# Side-chain swaps in a nanobody against a bacterial Roadblock/LAMTOR2 domain-containing protein

Target: MMVERLRELQASSPDIEASAIVSVDGLTIASALPQGVEEDRVSAMSAAMLSLGERIANELGRGSLDQVYIKGEKGYVVLMSVGEEAVLTALAREQAKLGLLFLDMRRAAEDLTKMI

Starting nanobody: EVQLVESGGGLVQAGGSLRLSCAASGSISGASIMGWYRQAPGKQRVVVASILRSGETLYSNSVKGRFTISRDNAKNTVYLQMNSLKPEDTAVYYCWLRIRGKRRYWGQGTQVTVSS

Co-folded model of the target and the binder:
Amino acid sequence: MMVERLRELQASSPDIEASAIVSVDGLTIASALPQGVEEDRVSAMSAAMLSLGERIANELGRGSLDQVYIKGEKGYVVLMSVGEEAVLTALAREQAKLGLLFLDMRRAAEDLTKMI
Amino acid sequence: EVQLVESGGGLVQAGGSLRLSCAASGSISGASIMGWYRQAPGKQRVVVASILRSGETLYSNSVKGRFTISRDNAKNTVYLQMNSLKPEDTAVYYCWLRIRGKRRYWGQGTQVTVSS
Repeated sequence: MMVERLRELQASSPDIEASAIVSVDGLTIASALPQGVEEDRVSAMSAAMLSLGERIANELGRGSLDQVYIKGEKGYVVLMSVGEEAVLTALAREQAKLGLLFLDMRRAAEDLTKMI
Repeated sequence: EVQLVESGGGLVQAGGSLRLSCAASGSISGASIMGWYRQAPGKQRVVVASILRSGETLYSNSVKGRFTISRDNAKNTVYLQMNSLKPEDTAVYYCWLRIRGKRRYWGQGTQVTVSS
């Protein structure tokens, strides 16, 4: 179950505050969001990040987009591909250890690719 | 290369129905995701509906319960059944798909006009 895998990710990586699986065109497939976080907003921003990131990677000769990482003052937004149809998006706190965050998300994305 | 041609648009009274078709020049059985966007005059192109490789369908909140996306792999065609149409549904409707991680392929669009 995809929602259960998102909950597992958040349980094993406490710095992850929210996560979602979003189709590449911006529709929610599954989510584990706290109250006050709007599902549609996360999905639309995920699609926007994916679209711009794919364009940049291609135009600058960096190949296929693998991940997008945005560091804000209060934390991170990280996007990783889930197969060819979707992306895994996570909101993480500013104290997150980036190496562990990416590793945990990569493992989740691999598992989710098998479910989709 | 895949070419996509939409058809089925036209003028319809509010409350009416239309069925859009999107014929592909090649097999769609390998498509990872396919869907429909629409663009109203002066507005950004926005997602309407998607169908995943698994057959799972996803819809924007504005069309849930009124629109149904489907595909017929034997005919290499994607459909959008639009019921209970409203003037707000007036737009150019574009189909799109992604095959085996390639870039997205887009149709040229079909006009839908819903009069009150």

The site centred on the target's V24–L27 loop, flanked by strand residues S23 and I29, beside an acidic patch of E54, E84 and E85. Binder residues I33, Y37, V47, L58 and W96 packed around the loop, while S50 hydrogen-bonded to target D25 and R98 formed a salt bridge with target E54.

All structures and binding effects here were computed by a predictive model, not measured at the bench. Each candidate was compared with the baseline, the best design up to that point. Swaps always refer to the binder, and numbering is sequential along each chain rather than by an antibody scheme.

## Candidate 1

S32->H (CDR1), R53->K and L58->F (CDR2), and R104->Y (CDR3) were predicted to destabilize the complex severely. No reliable binding arrangement emerged. L58 had rested on target L27 and I29, and R53 and R104 had hydrogen-bonded to target E85 and V24, respectively. No single swap could be blamed.

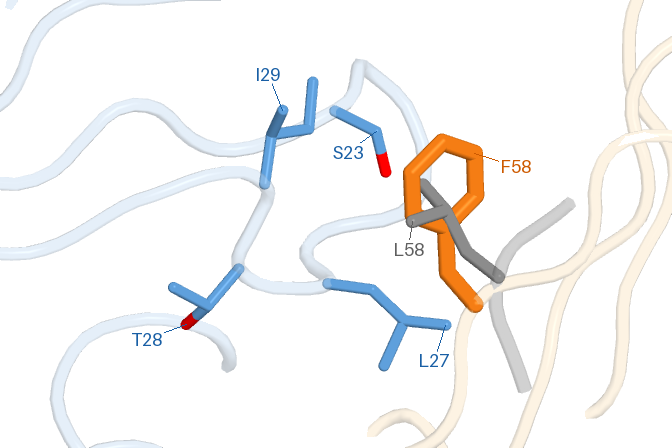
L58->F near target L27 and I29, with the old side chain gray, the new one orange and target residues blue. Each close-up shows one of several predicted models, with close polar atoms joined by dashes; some don't hold up in repeat predictions, and the text doesn't count them.

## Candidate 2

With I33->Y in CDR1, the modelled interaction got weaker. The tyrosine kept the packing on target V24, reached E85 and hydrogen-bonded to S23 and D25. Binder R104 exchanged its bond to the target's V24 backbone for a salt bridge with D25. The richer contacts did not explain the decline, though burying polar groups can cost more than their bonds repay.

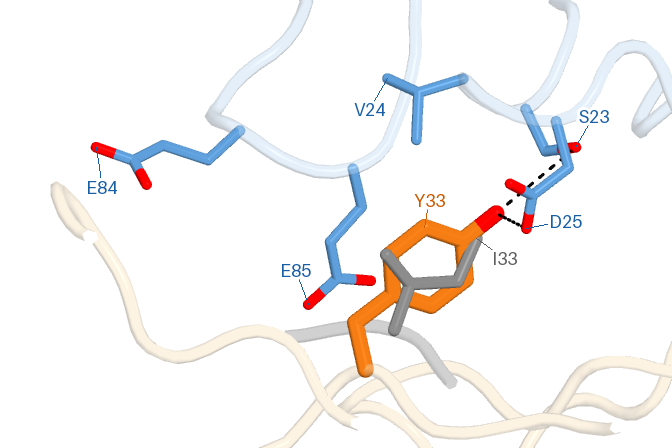
I33->Y with target S23, V24, D25 and E85.

## Candidate 3

L52->Y, L58->V and Y59->R in CDR2, with R104->T in CDR3, made the modelled interaction far weaker. The binder could not be placed with confidence. L52 and Y59 had only grazed the target, so the more obvious risks were shortening the hydrophobic L58 and removing R104's hydrogen bond, but neither was isolated.

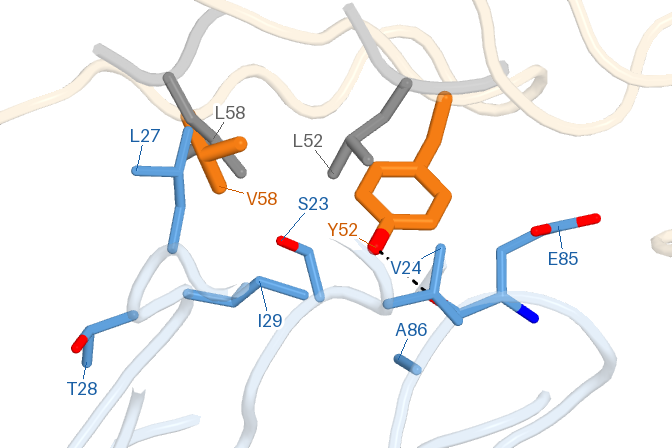
L52->Y and L58->V near target L27, I29 and E85.

## Candidate 4

Combining S32->R and I33->V in CDR1 with L58->M and Y59->W in CDR2 was predicted to destabilize the complex greatly, leaving no dependable structure. Valine and methionine kept the hydrophobic character of the residues lying on target V24, L27 and I29, but changed their shapes. Their effects could not be separated from those of the other swaps.

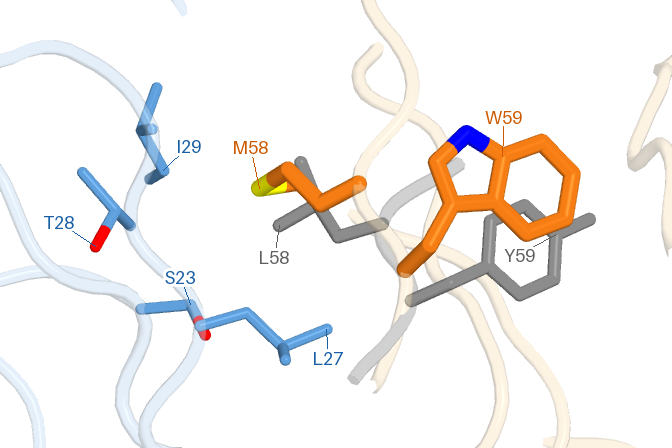
L58->M and Y59->W near target L27 and I29.

## Candidate 5

S32->R alone was predicted to stabilize the complex. This CDR1 serine had scarcely reached target E84 and E85, whereas arginine packed against both and formed a salt bridge with E84. Greater reach and complementary charge plausibly outweighed the loss of binder R53's backbone bond to E85. This became the baseline.

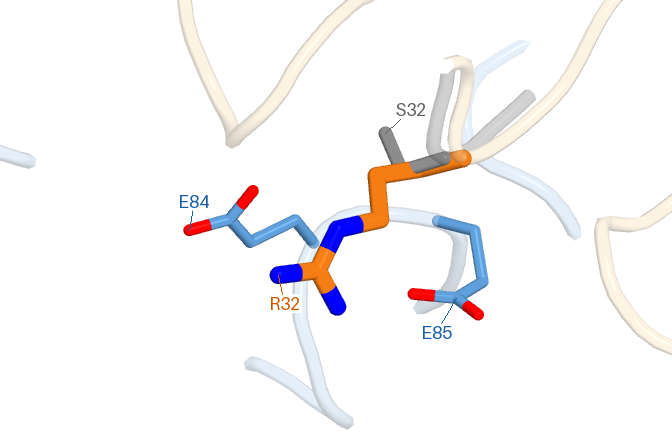
S32->R beside target E84 and E85.

## Candidate 6

The modelled interaction got stronger with E56->I (CDR2), I99->L and K102->R (both CDR3). Position 56 shifted from brushing target I29 to brushing M2, position 99 stayed at the fringe of E84, and R102 gained a faint contact with E84. Removing a negative charge near an acidic target may have helped, but such light contacts offered little explanation. All three swaps were carried forward.

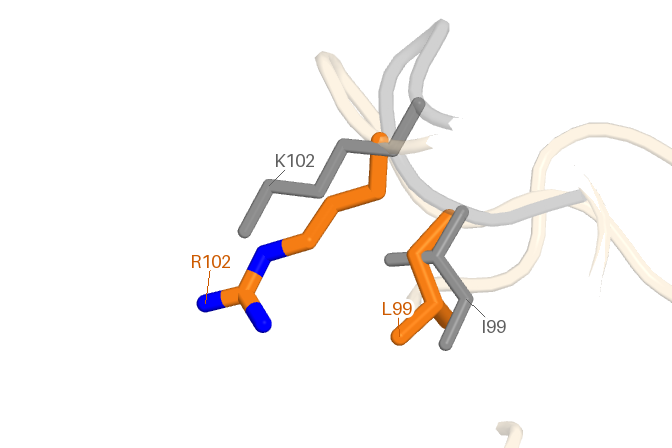
K102->R and I99->L, with no target residue close enough to be drawn.

## Candidate 7

S54->L (CDR2), R102->N and R104->F (both CDR3) were predicted to destabilize the complex. L54 packed on the target's terminal I116, which serine had only skimmed. N102 remained peripheral, and F104 lost the arginine's bond to the target's V24 backbone. Removing two positive charges near an acidic surface may have outweighed the added packing.

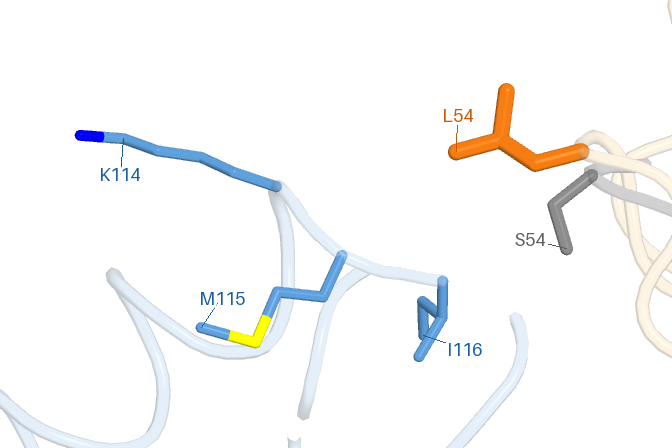
S54->L near target K114, M115 and I116.

## Candidate 8

I33->H (CDR1), S50->Q and L58->Q (CDR2), and R104->I (CDR3) sharply weakened the modelled interaction. No trustworthy arrangement remained. Polar side chains had replaced hydrophobic ones facing target V24, L27 and I29, and a longer residue had replaced the serine bonded to D25. Any of these could have contributed, as could losing R104.

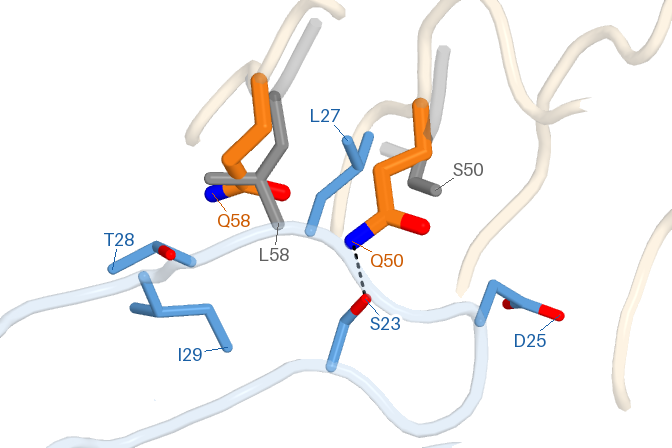
L58->Q and S50->Q near target D25, L27 and I29.

## Candidate 9

For S50->Y and Y59->W in CDR2, with R100->S in CDR3, the prediction was a large destabilization. The binder's position became uncertain. Only S50 had made a firm contact, its hydrogen bond to target D25. Tyrosine also carries a hydroxyl, but on a bulky ring that may not have fitted there.

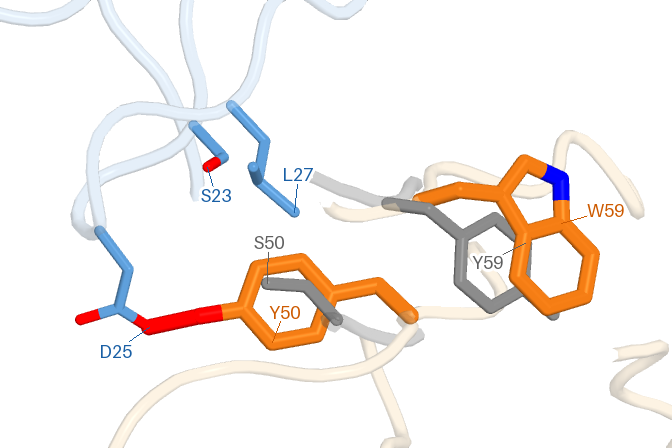
S50->Y and Y59->W near target S23, D25 and L27.

## Candidate 10

L58->Y in CDR2 made the modelled interaction much weaker, with no convincing placement of the binder. Because this swap stood alone, it showed that position 58 was sensitive. Leucine's compact, branched side chain probably matched target L27 and I29 better than a long ring with a polar tip.

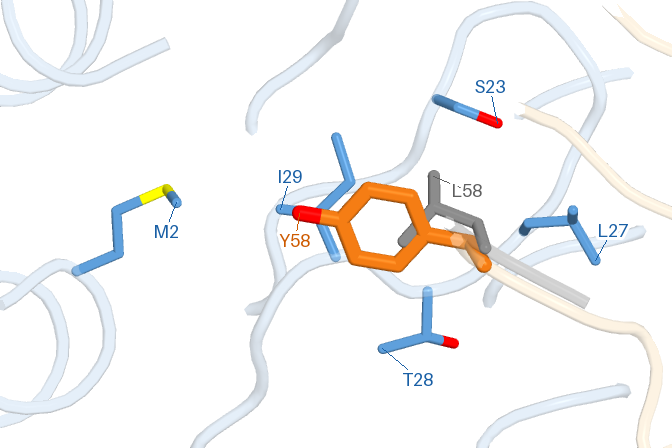
L58->Y near target M2, L27 and I29.

## Candidate 11

S54->R in CDR2 left the modelled interaction essentially unchanged. The arginine packed on target I116, as binder I56 now did too. Extra contact with this chain end apparently offered little, and the baseline kept its serine.

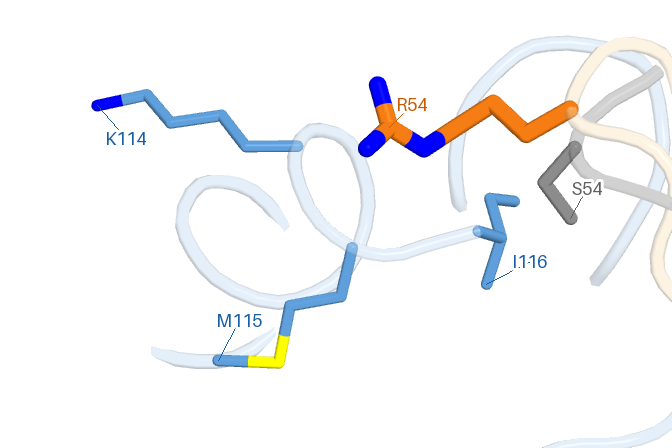
S54->R near target K114, M115 and I116.

## Candidate 12

G30->D and M34->L (CDR1), with R98->F and R104->F (CDR3), were predicted to destabilize the complex. Positions 30 and 34 had no lasting target contact before or after. F98 packed on target E84 and E85 but gave up the E54 salt bridge and the bond to E84's backbone, while F104 lost touch with the target.

Binder I33 and Y37 also lost packing on the central loop. New CDR2 contacts, including a salt bridge from binder R53 to target E85, apparently did not compensate.

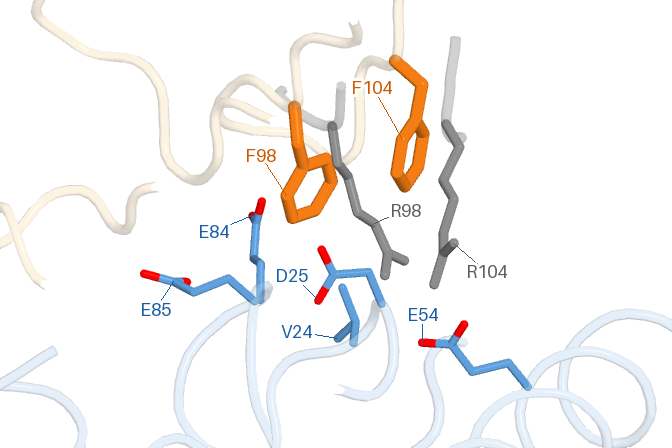
R98->F and R104->F near target V24, E54, E84 and E85.

## Candidate 13

The modelled interaction got far weaker with L58->D (CDR2) and W96->H, G101->K and R104->N (CDR3). No credible complex emerged. Aspartate put a charge where leucine had met target L27 and I29, and histidine shrank the ring lying on D25. Lysine may also have restricted the backbone through which G101 had bonded to target E84.

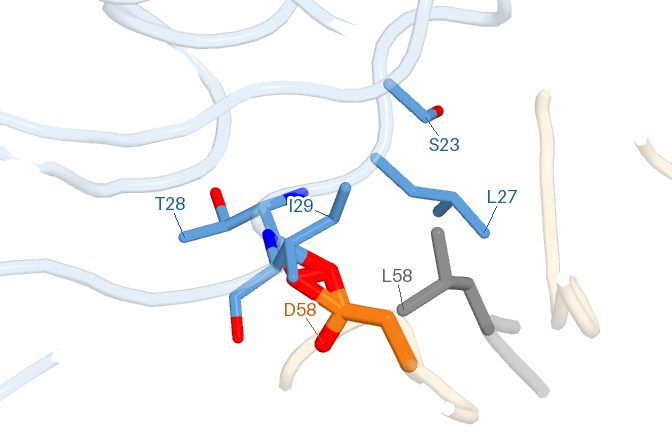
L58->D near target L27 and I29.

## Candidate 14

I33->H (CDR1), with S54->Y and Y59->I (CDR2), was predicted to destabilize the complex substantially. H33 lay against target D25 instead of V24 and E85, while positions 54 and 59 stayed marginal. Binder R98 lost its salt bridge to target E54, and R104 its bond to V24. These losses may have outweighed gains elsewhere, such as binder R32 pairing with target E84.

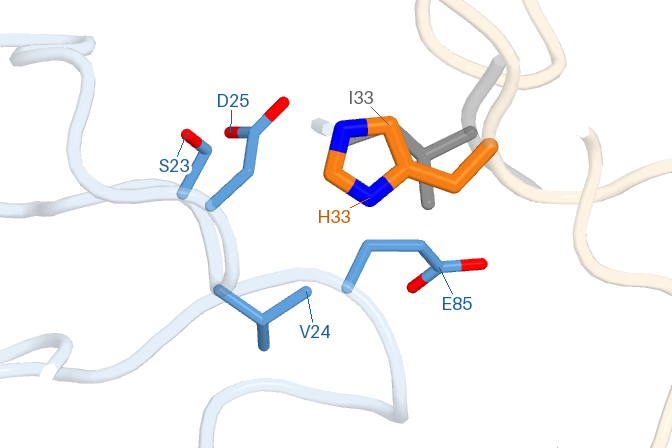
I33->H with target S23, V24, D25 and E85.

## Candidate 15

R32->K and I33->V in CDR1, plus I56->N in CDR2, weakened the modelled interaction greatly. K32 formed a salt bridge with target E84, whereas the baseline arginine had by now paired with and packed on E85. V33 retained isoleucine's partners, and N56 stayed peripheral. Binder G101 lost its backbone bond to E84, but these modest changes did not account for so large a drop.

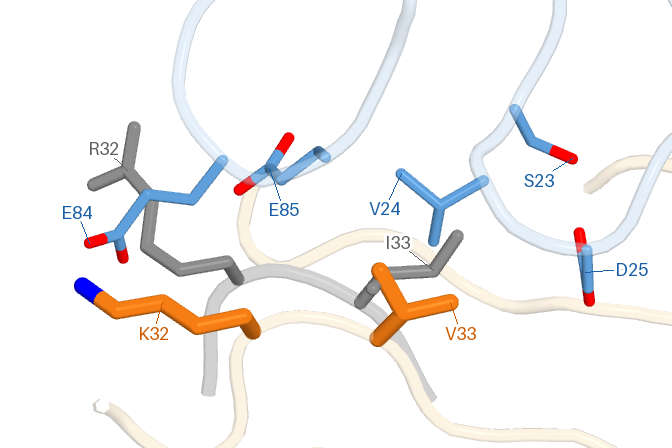
I33->V and R32->K near target V24, E84 and E85.

## Candidate 16

L58->W in CDR2 was predicted to cause a major destabilization, and the binder again lacked a reliable position. Tryptophan is hydrophobic but much larger than leucine. Together with the tyrosine result, this suggested that the space against target L27 and I29 could not take a big ring.

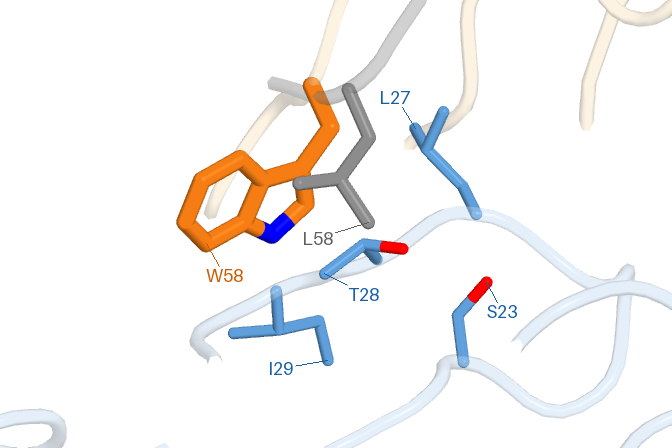
L58->W near target L27 and I29.

## Candidate 17

With R32->L, I33->L and M34->L in CDR1 and R104->D in CDR3, the modelled interaction got stronger. L32 packed on target E84 and E85 without a salt bridge, and L33 shifted from V24 and E85 to S23 and D25. Neither L34 nor D104 made lasting contact. Elsewhere, binder L52, R98 and R102 gained packing on target I29, V24 and E54, respectively.

A better overall fit seemed to compensate for the lost polar bonds, although no swap could take individual credit. Neither arginine had been indispensable, and this became the baseline.

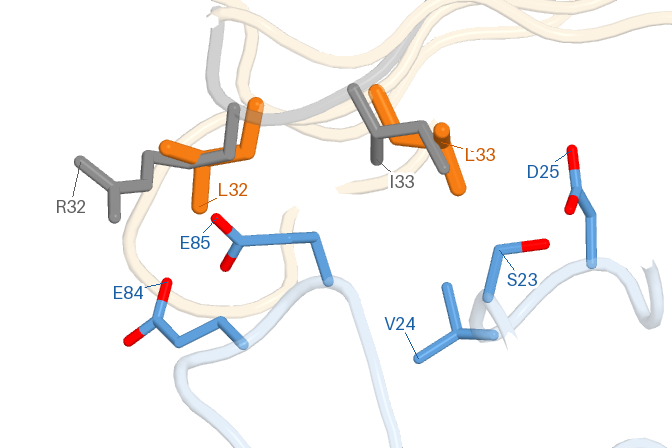
I33->L and R32->L with target S23, D25, E84 and E85.

## Candidate 18

L99->N in CDR3 was predicted to destabilize the complex. Leucine had only brushed target E84, and asparagine made no persistent contact. However, binder L33 and L52 lost packing on target S23 and I29, and binder R102 lost its hydrogen bond to target S64. L99 may therefore have helped position the binding loops. The leucine was retained.

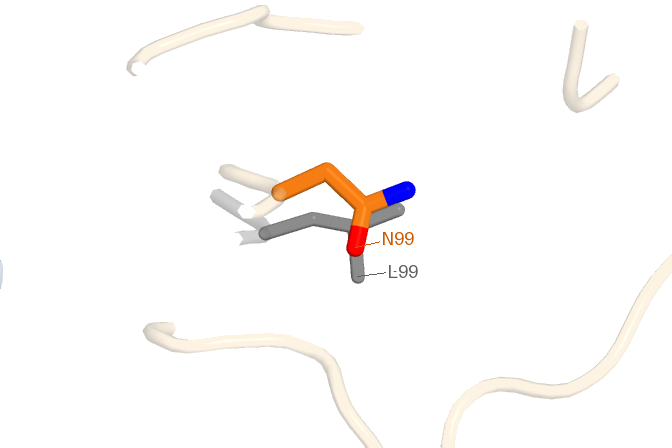
L99->N, with no target residue near enough to be shown.

## The resulting design

Candidate 17 was best overall, with a confidently modelled interface and a predicted interaction far stronger than the start's. It carried S32->L, I33->L, M34->L, E56->I, I99->L, K102->R and R104->D.

Final nanobody: EVQLVESGGGLVQAGGSLRLSCAASGSISGALLLGWYRQAPGKQRVVVASILRSGITLYSNSVKGRFTISRDNAKNTVYLQMNSLKPEDTAVYYCWLRLRGRRDYWGQGTQVTVSS

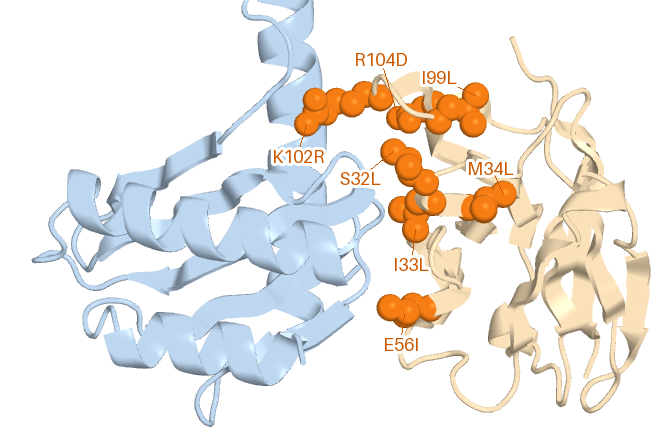
The final complex, with the target pale blue, the binder pale orange and side chains that differ from the start as orange spheres.

## What the target wants from a binder

The predictions favored close packing around the target's V24–I29 stretch. Binder L58 sat on L27 and I29, supported by V47 and L52, while L33, Y37 and W96 surrounded D25 and the small S50 hydrogen-bonded to it. Binder N61 added a hydrogen bond to target D40.

At the acidic patch, the favored design used arginines at 98 and 102. Both formed salt bridges with target E54, with R98 also bonding to the E84 backbone and R102 to S64, S81 and the L65 backbone. G101 bonded to E84 through its own backbone. Position 32 appeared to need reach more than charge, since arginine and leucine both packed on E84 and E85 in improved designs.

The clearest swaps to avoid were large aromatics at 58, tyrosine at 33 and asparagine at 99. Every replacement of S50, Y59, W96 or R98 also fared worse, but only alongside other swaps. Extra packing on target I116 brought no predicted benefit, and more contacts did not by themselves mean a more stable modelled complex.